A surface rich in threonine, histidine, asparagine and acidic residues is awkward to grip. Its polar groups are comfortable in water, so a binder that covers them must repay the cost with hydrogen bonds and close packing. That is the problem at this site on a DUF7674 domain-containing protein from an uncultured bacterium.

The target sequence: MTTLVKRKLRPQTADELWTVLTEIFPGFSAHCEDEEIQPETTLHFVMTDFTTYFGGNRDTFSESQLRKLALFINNAVSVGDNLENAIGTCFLEHLRQVRGYKILAPFLSRQAKDKTHA

The starting design, a helical minibinder of 85 residues: SEEELEEVIYKVSQYIRAIKELLKYLYNLIKRAINAIKSGDYKKAIKLIKKIFKIIPFILYIIYLMFSEIIRFLEEEEEEEEEED

The two are predicted to dock like this:
């Protein structure tokens, strides 16, 4: 029980990360292909896919979804692990390019904003 | 300074990790697309190729960011070596 809650807060696998993101954004599940996460799929690819989805749908999200996403990101970027690397390089550093910065920035921590290049 | 160099090396290592993970996945997508073509499943092949098209720009941008950090550091070090006339 406690381990499952910890994994939702700090996913360690692509499948766990996909689950966290689809719980906040049900529409992301339809963005993915017709099959479940493949064994070779990485945290980095899930975040790359999510970044495309997020930018393409930036005008459709509720404040609640944005706050939940930001809370997840803010907690993830404080640890310095593979999850932070995937979120930083594959999502945050692309956030301005996909025009998602403006809607998410109000909820991001300073540490997370520092990873979004101007 | 040595601290600035260590920071750049750390950042570069983080970008390299991301590039490696994305290239590994790209290679697998290419293999799956080829197999789909061989089996005549053209709808699957098209979906995989479109996914490949989405990933390539992300890899290129990460490479750009990596070299931008390196160049920024090198230019700062060169400016510090210049003397005032």
């Amino acid at each position: 029980m406690t381990t499952l809650v910890k994994r939702k807060l700090r996913p360690q696998t692509a499948d766990e990360l996909w689950t966290v993101l689809t719980e906040i954004f049900p529409g992301f599940s339809a963005h993915c292909e017709d099959e479940e996460i493949q064994p070779e799929t990485t945290l980095h690819f899930v975040m790359t896919d999510f970044t495309t989805y997020f930018g393409g749908n930036r005008d459709t999200f509720s404040e609640s979804q944005l706050r939940k996403l930001a809370l997840f990101i803010n907690n993830a970027v404080s640890v310095g692990d593979n999850l932070e690397n995937a979120i930083g390089t594959c999502f945050l550093e692309h956030l301005r390019q996909v025009r998602g910065y403006k809607i998410l920035a109000p909820f991001l921590s300073r540490q997370a904003k520092d990873k979004t290049h101007a | 300074s040595e601290e600035e160099l260590e920071e750049v090396i750390y950042k570069v290592s983080q970008y390299i990790r991301a590039i490696k993970e994305l290239l590994k996945y790209l290679y697998n997508l290419i293999k799956r697309a080829i197999n789909a073509i061989k089996s005549g499943d053209y709808k699957k092949a098209i979906k995989l190729i479109k996914k490949i098209f989405k990933i390539i720009p992300f890899i290129l941008y990460i490479i750009y960011l990596m070299f931008s950090e390196i160049i920024r550091f090198l230019e700062e070090e060169e400016e510090e070596e210049e003397e005032e006339d």

All structures and binding effects here come from computation, not measurement. Mutations are always in the binder, and each mutant is made from and compared with the current lead, initially the starting design.

## R17K, Y25F and Y61L

What R17K, Y25F and Y61L produce is weaker predicted binding. Lys17 adds a hydrogen bond to the target's Asn82, while Phe25 and Leu61 keep the partners of the tyrosines they replace. The contacts don't explain the setback.

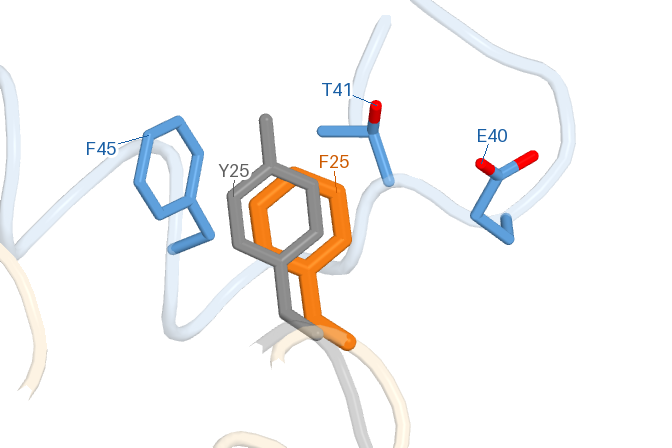
Y25F beside target Glu40, Thr41 and Phe45, with the old side chain gray, the new one orange and target residues blue. The close-ups each come from a single predicted structure, whose polar contacts are dashed; some don't hold up in repeat predictions, and the text doesn't count them.

## L65A

If the binder is given L65A, it is predicted to bind the target worse. Leu65 rests against the target's Glu93 and His117, whereas alanine only grazes Glu93. The lost packing seems to outweigh hydrogen bonds gained elsewhere.

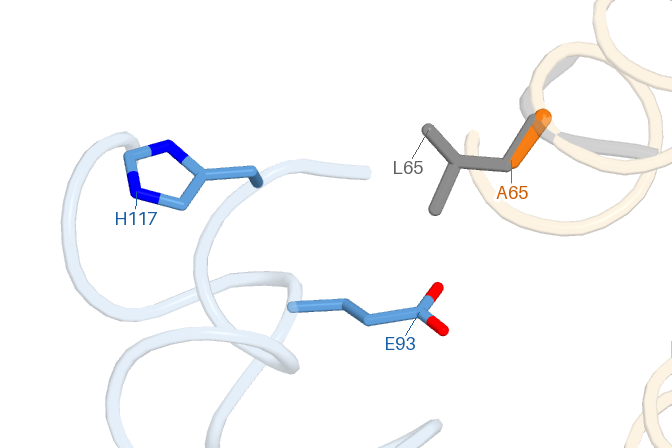
L65A with target Glu93 and His117.

## K54L, Y61F and M66L

For the K54L, Y61F, M66L mutant, we'd expect binding to be weaker than the current lead's. Phe61 keeps the target's His94 and adds Gln97 and His117, while positions 54 and 66 make little contact before or after. Packing on target His44 and Glu40 is lost elsewhere, but no mutation can be singled out.

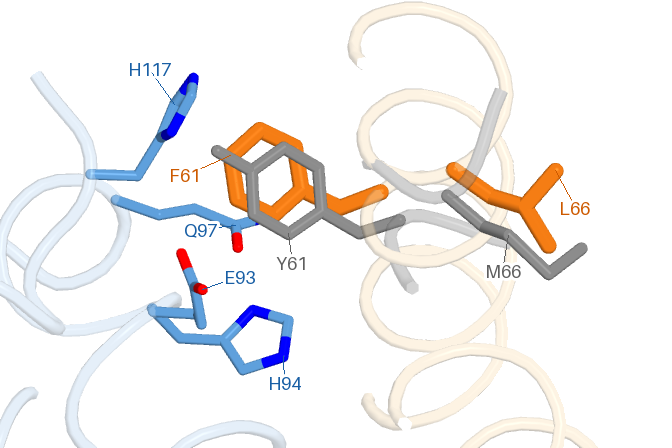
Y61F and M66L with target Glu93, His94, Gln97 and His117.

## R32D and I62L

With R32D and I62L, the binder's predicted affinity rises. Asp32 gives up a salt bridge to the target's Glu35 and sits near the like-charged Glu40, which looks unhelpful. Leu62 meets target Thr89 as isoleucine does, though its different branching may fit better, and binder Lys54 gains a salt bridge to target Glu33. The credit can't be divided, and both mutations carry forward.

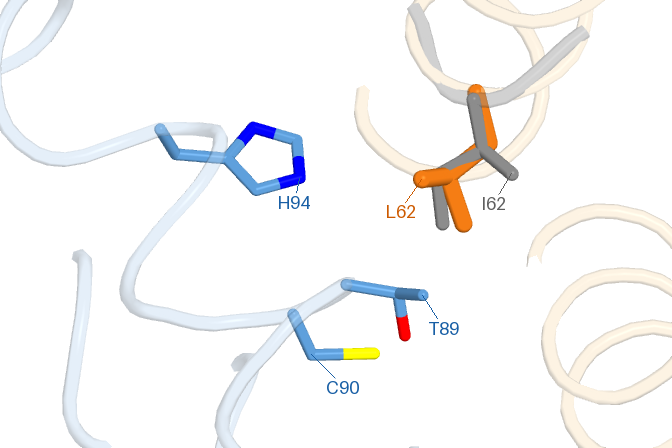
I62L with target Thr89, Cys90 and His94.

## R17K and Y61L

Together, R17K and Y61L produce much weaker modelled binding. Lys17 keeps the hydrogen bond to target Asn82 that arginine makes in the current lead, but loses the packing on Asn82 and Asn85. Leu61 retains target His94 and Gln97. The whole binder shifts, so the cost may extend beyond either position.

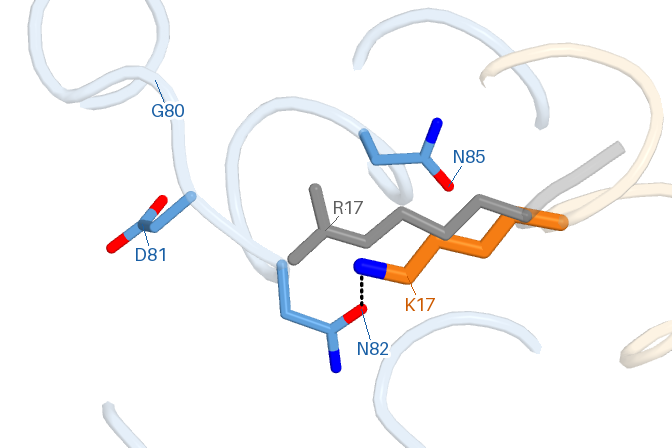
R17K with target Gly80, Asp81, Asn82 and Asn85.

## Y61Q and L65K

Given Y61Q and L65K, the binder is predicted to bind worse. Gln61 hydrogen-bonds to the target's His94 and Gln97, and Lys65 to the backbone of its Glu93 and Ala118. These bonds largely replace packing and may not repay the cost of shedding water. Binder Lys51 also loses a salt bridge to target Asp34.

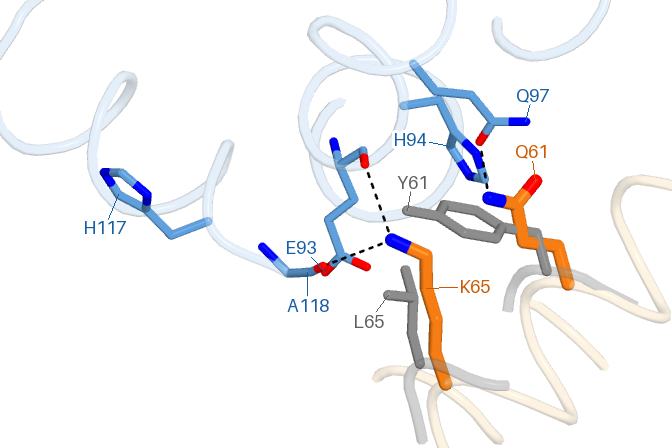
Y61Q and L65K with target Glu93, His94, Gln97, His117 and Ala118.

## A18G

For the A18G mutant, we'd expect binding to be stronger than the current lead's. Alanine's contact with target Thr89 gives way to a backbone hydrogen bond to Asn85, and binder Leu22 and Leu62 now reach target Cys90 and His94, respectively. Glycine usually destabilizes a helix, but removing the methyl group may let this one settle closer. This mutant becomes the current lead.

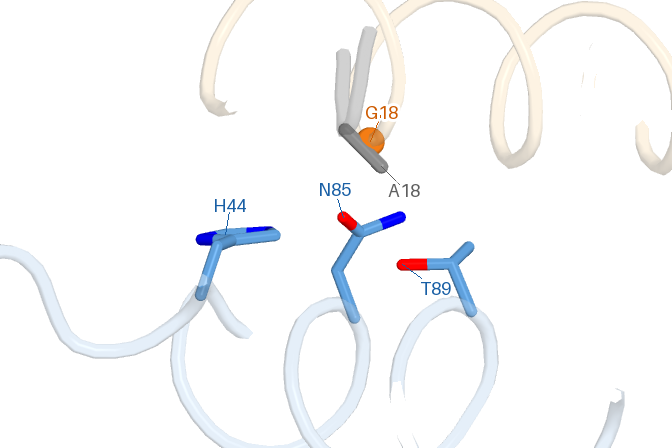
A18G with target His44, Asn85 and Thr89.

## K51N

When the binder is modified through K51N, its computed affinity falls sharply. Lys51 lies against the target's Glu33 and Phe45 and pairs with Asp34. The mutant has no reliable binding arrangement, plausibly because asparagine lacks both the reach and the charge.

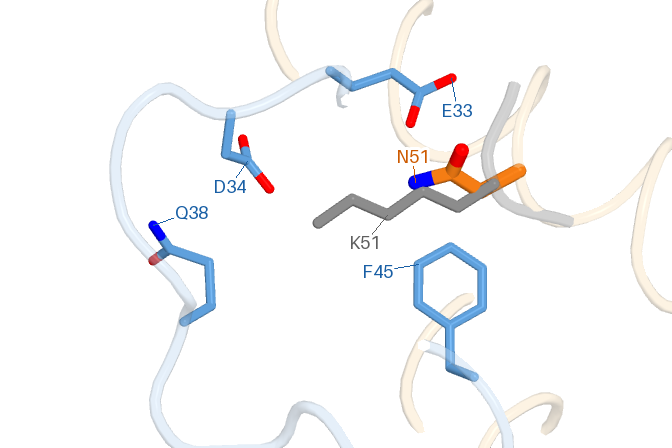
K51N overlaid on the earlier design's pose, with target Glu33, Asp34, Gln38 and Phe45.

## L62Y

What L62Y produces is far weaker predicted binding. Leu62 nestles against the target's Thr89 and His94, where a bulky phenol ring may not fit. That remains an inference, since the mutant can't be placed on the target with confidence.

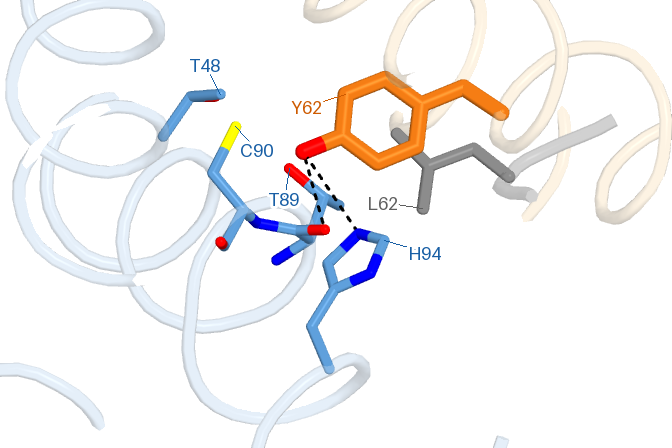
L62Y with target Thr48, Thr89, Cys90 and His94.

## E21R, L22M and L62I

If the binder is given E21R, L22M and L62I, it is expected to bind far worse. In the current lead, Glu21 and Leu22 both touch the target's His44, so this mutant reverses a charge there while reshaping nearby hydrophobic contacts. No dependable complex emerges to show which matters more.

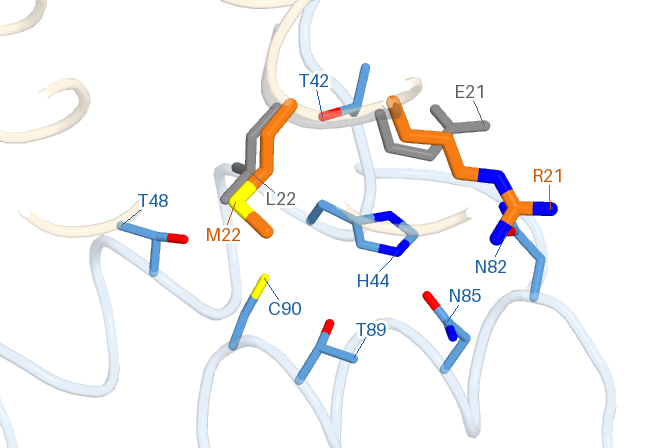
E21R and L22M overlaid on the earlier design's pose, with target residues including Thr42, His44 and Cys90.

## F58I and L62Q

For the F58I, L62Q mutant, we'd expect binding to be much weaker than the current lead's. Phe58 spans the target's Thr48, Thr51 and His94, with binder Leu62 a helical turn away. Removing the ring and making its neighbor polar probably spoils a shared hydrophobic patch, though the mutant's placement is uncertain.

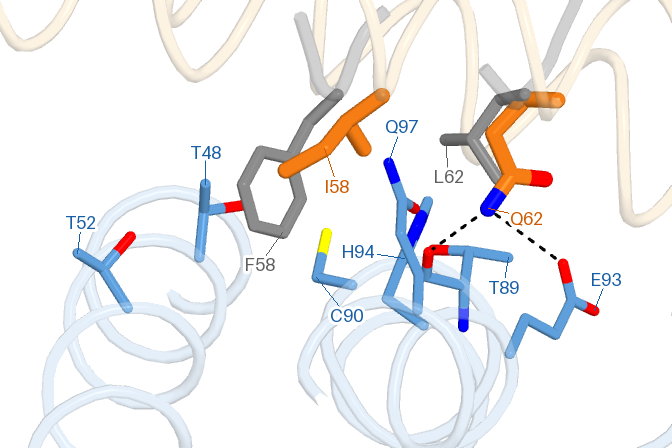
F58I and L62Q with target residues including Thr48, Thr89 and His94.

## E21D and L62M

With E21D and L62M, predicted affinity falls steeply. Asp21 gains hydrogen bonds to the target's Thr42 and His44, but Met62 only skims Thr89 and His94, and binder Leu65 loses target Glu93 and His117. Looser packing along the second helix is a plausible cause, although neither mutation is tested alone.

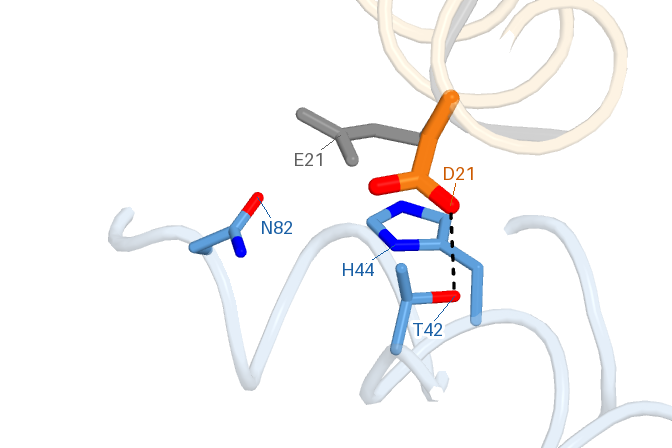
E21D with target Thr42, His44 and Asn82.

## E21T, L22A and K51R

E21T, L22A and K51R produce far weaker computed binding. Alanine is probably too short to replace Leu22 against the target's His44 and Cys90, while arginine keeps position 51's charge in a different shape. Without a trustworthy structure, the cause stays open.

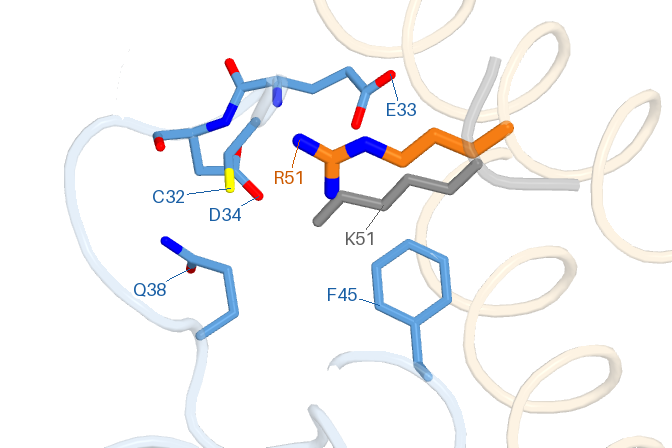
K51R overlaid on the earlier design's pose, with target residues including Glu33, Asp34 and Phe45.

## Y25M

Given Y25M, the binder is predicted to bind the target worse. Tyr25 covers the target's Glu40, Thr41, Thr42 and Phe45, and methionine holds on to only Thr41 and Phe45. A broad ring seems to suit this surface better than a slim, flexible chain.

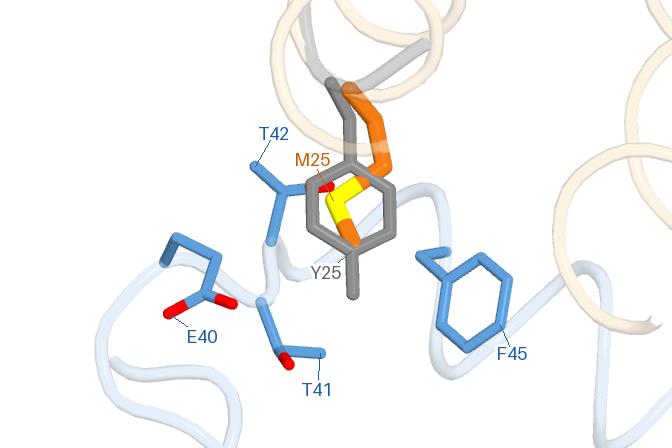
Y25M with target Glu40, Thr41, Thr42 and Phe45.

## Q14T

For the Q14T mutant, we'd expect binding to be about on par with the current lead's. The side-chain hydrogen bond to target Asn85 disappears while the backbone one survives, suggesting that glutamine's amide adds little. The current lead keeps Gln14.

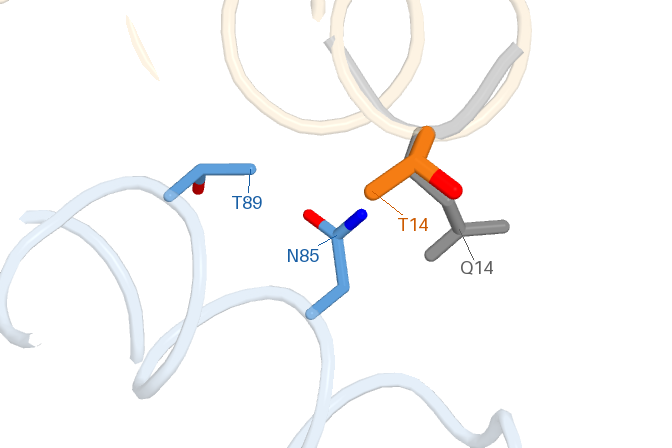
Q14T with target Asn85 and Thr89.

## Y25R and K47Q

When the binder is modified through Y25R and K47Q, its modelled affinity plunges. The mutations remove the ring lying on the target's Phe45 and a positive charge beside its Glu33. Either loss could matter, and the resulting complex is too uncertain to interpret.

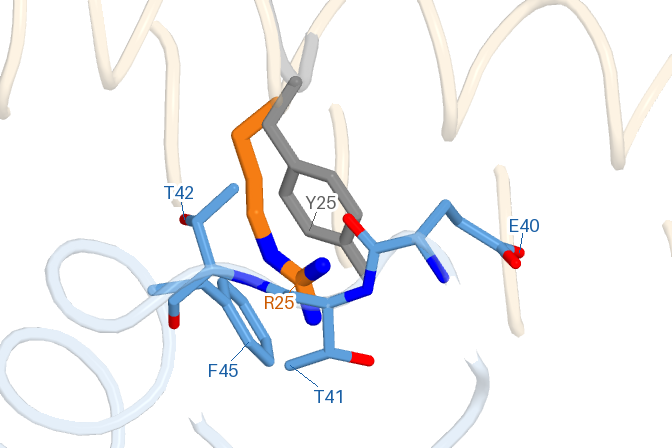
Y25R overlaid on the earlier design's pose, with target Glu40, Thr41, Thr42 and Phe45.

## Y42K, K54L and Y61L

What Y42K, K54L and Y61L produce is tighter predicted binding. Position 54 trades contacts that include salt bridges to target Glu33 and Asp49 for packing on Thr52, whose methyl group may suit leucine. Leu61 keeps target Gln97 but leaves His94, and binder position 42 makes no lasting contact either way. K54L and Y61L both appear in earlier, less successful mutants, so their value may depend on the surrounding sequence. All three mutations are kept.

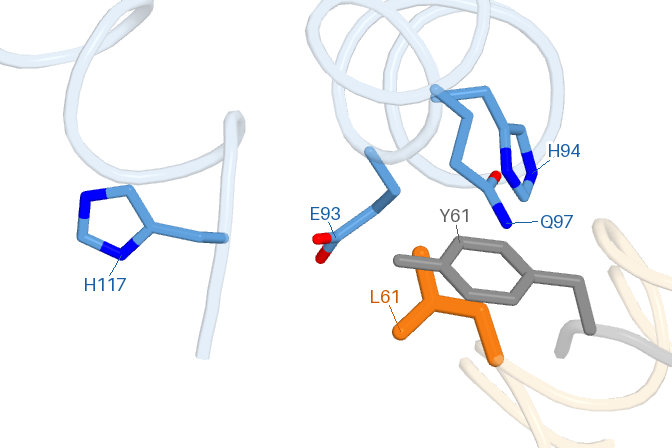
Y61L with target Glu93, His94, Gln97 and His117.

## What this target wants

The best design carries A18G, R32D, Y42K, K54L, Y61L and I62L, and is predicted to bind far better than the start, with a confidently modelled interface.

Its sequence: SEEELEEVIYKVSQYIRGIKELLKYLYNLIKDAINAIKSGDKKKAIKLIKKIFLIIPFILLLIYLMFSEIIRFLEEEEEEEEEED

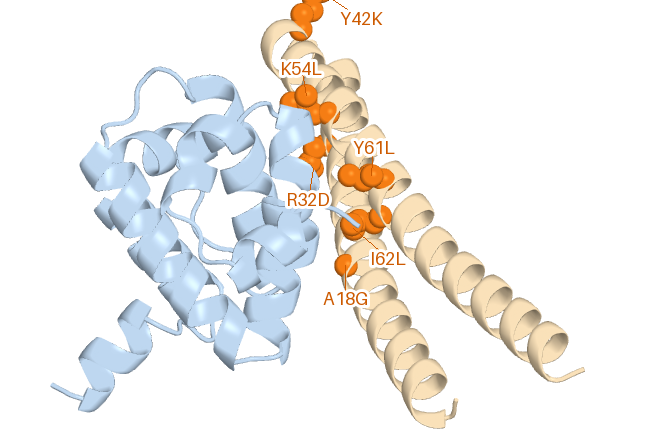
The final complex, with the target pale blue, the binder pale orange and side chains that differ from the start as orange spheres.

On the binder's first helix, the predictions favor tiny glycine at 18 and tyrosine at 25, which finishes against target Phe45 and Thr48 with a hydrogen bond to Asp49. They also favor keeping Arg17 and Glu21 by target His44, and Leu22 by target Cys90, though these change only in combinations. Position 14 accepts glutamine or threonine.

On the second helix, they favor hydrophobic side chains of the proper shape: Leu62 against target Thr89, Glu93 and His94, and probably the neighboring ring of Phe58. Leucine beats alanine at 65, although it makes no steady contact in the final complex. Position 51 appears to need lysine's length and charge, finally paired with target Asp49.

The changes to avoid, by these predictions, are shortening and neutralizing Lys51, stripping the ring from position 25, and putting a bulky or polar residue at 62. Extra hydrogen bonds are no guarantee either: even on this polar surface, the predictions tend to disfavor mutants that gain them while loosening the packing at binder positions 62 and 65.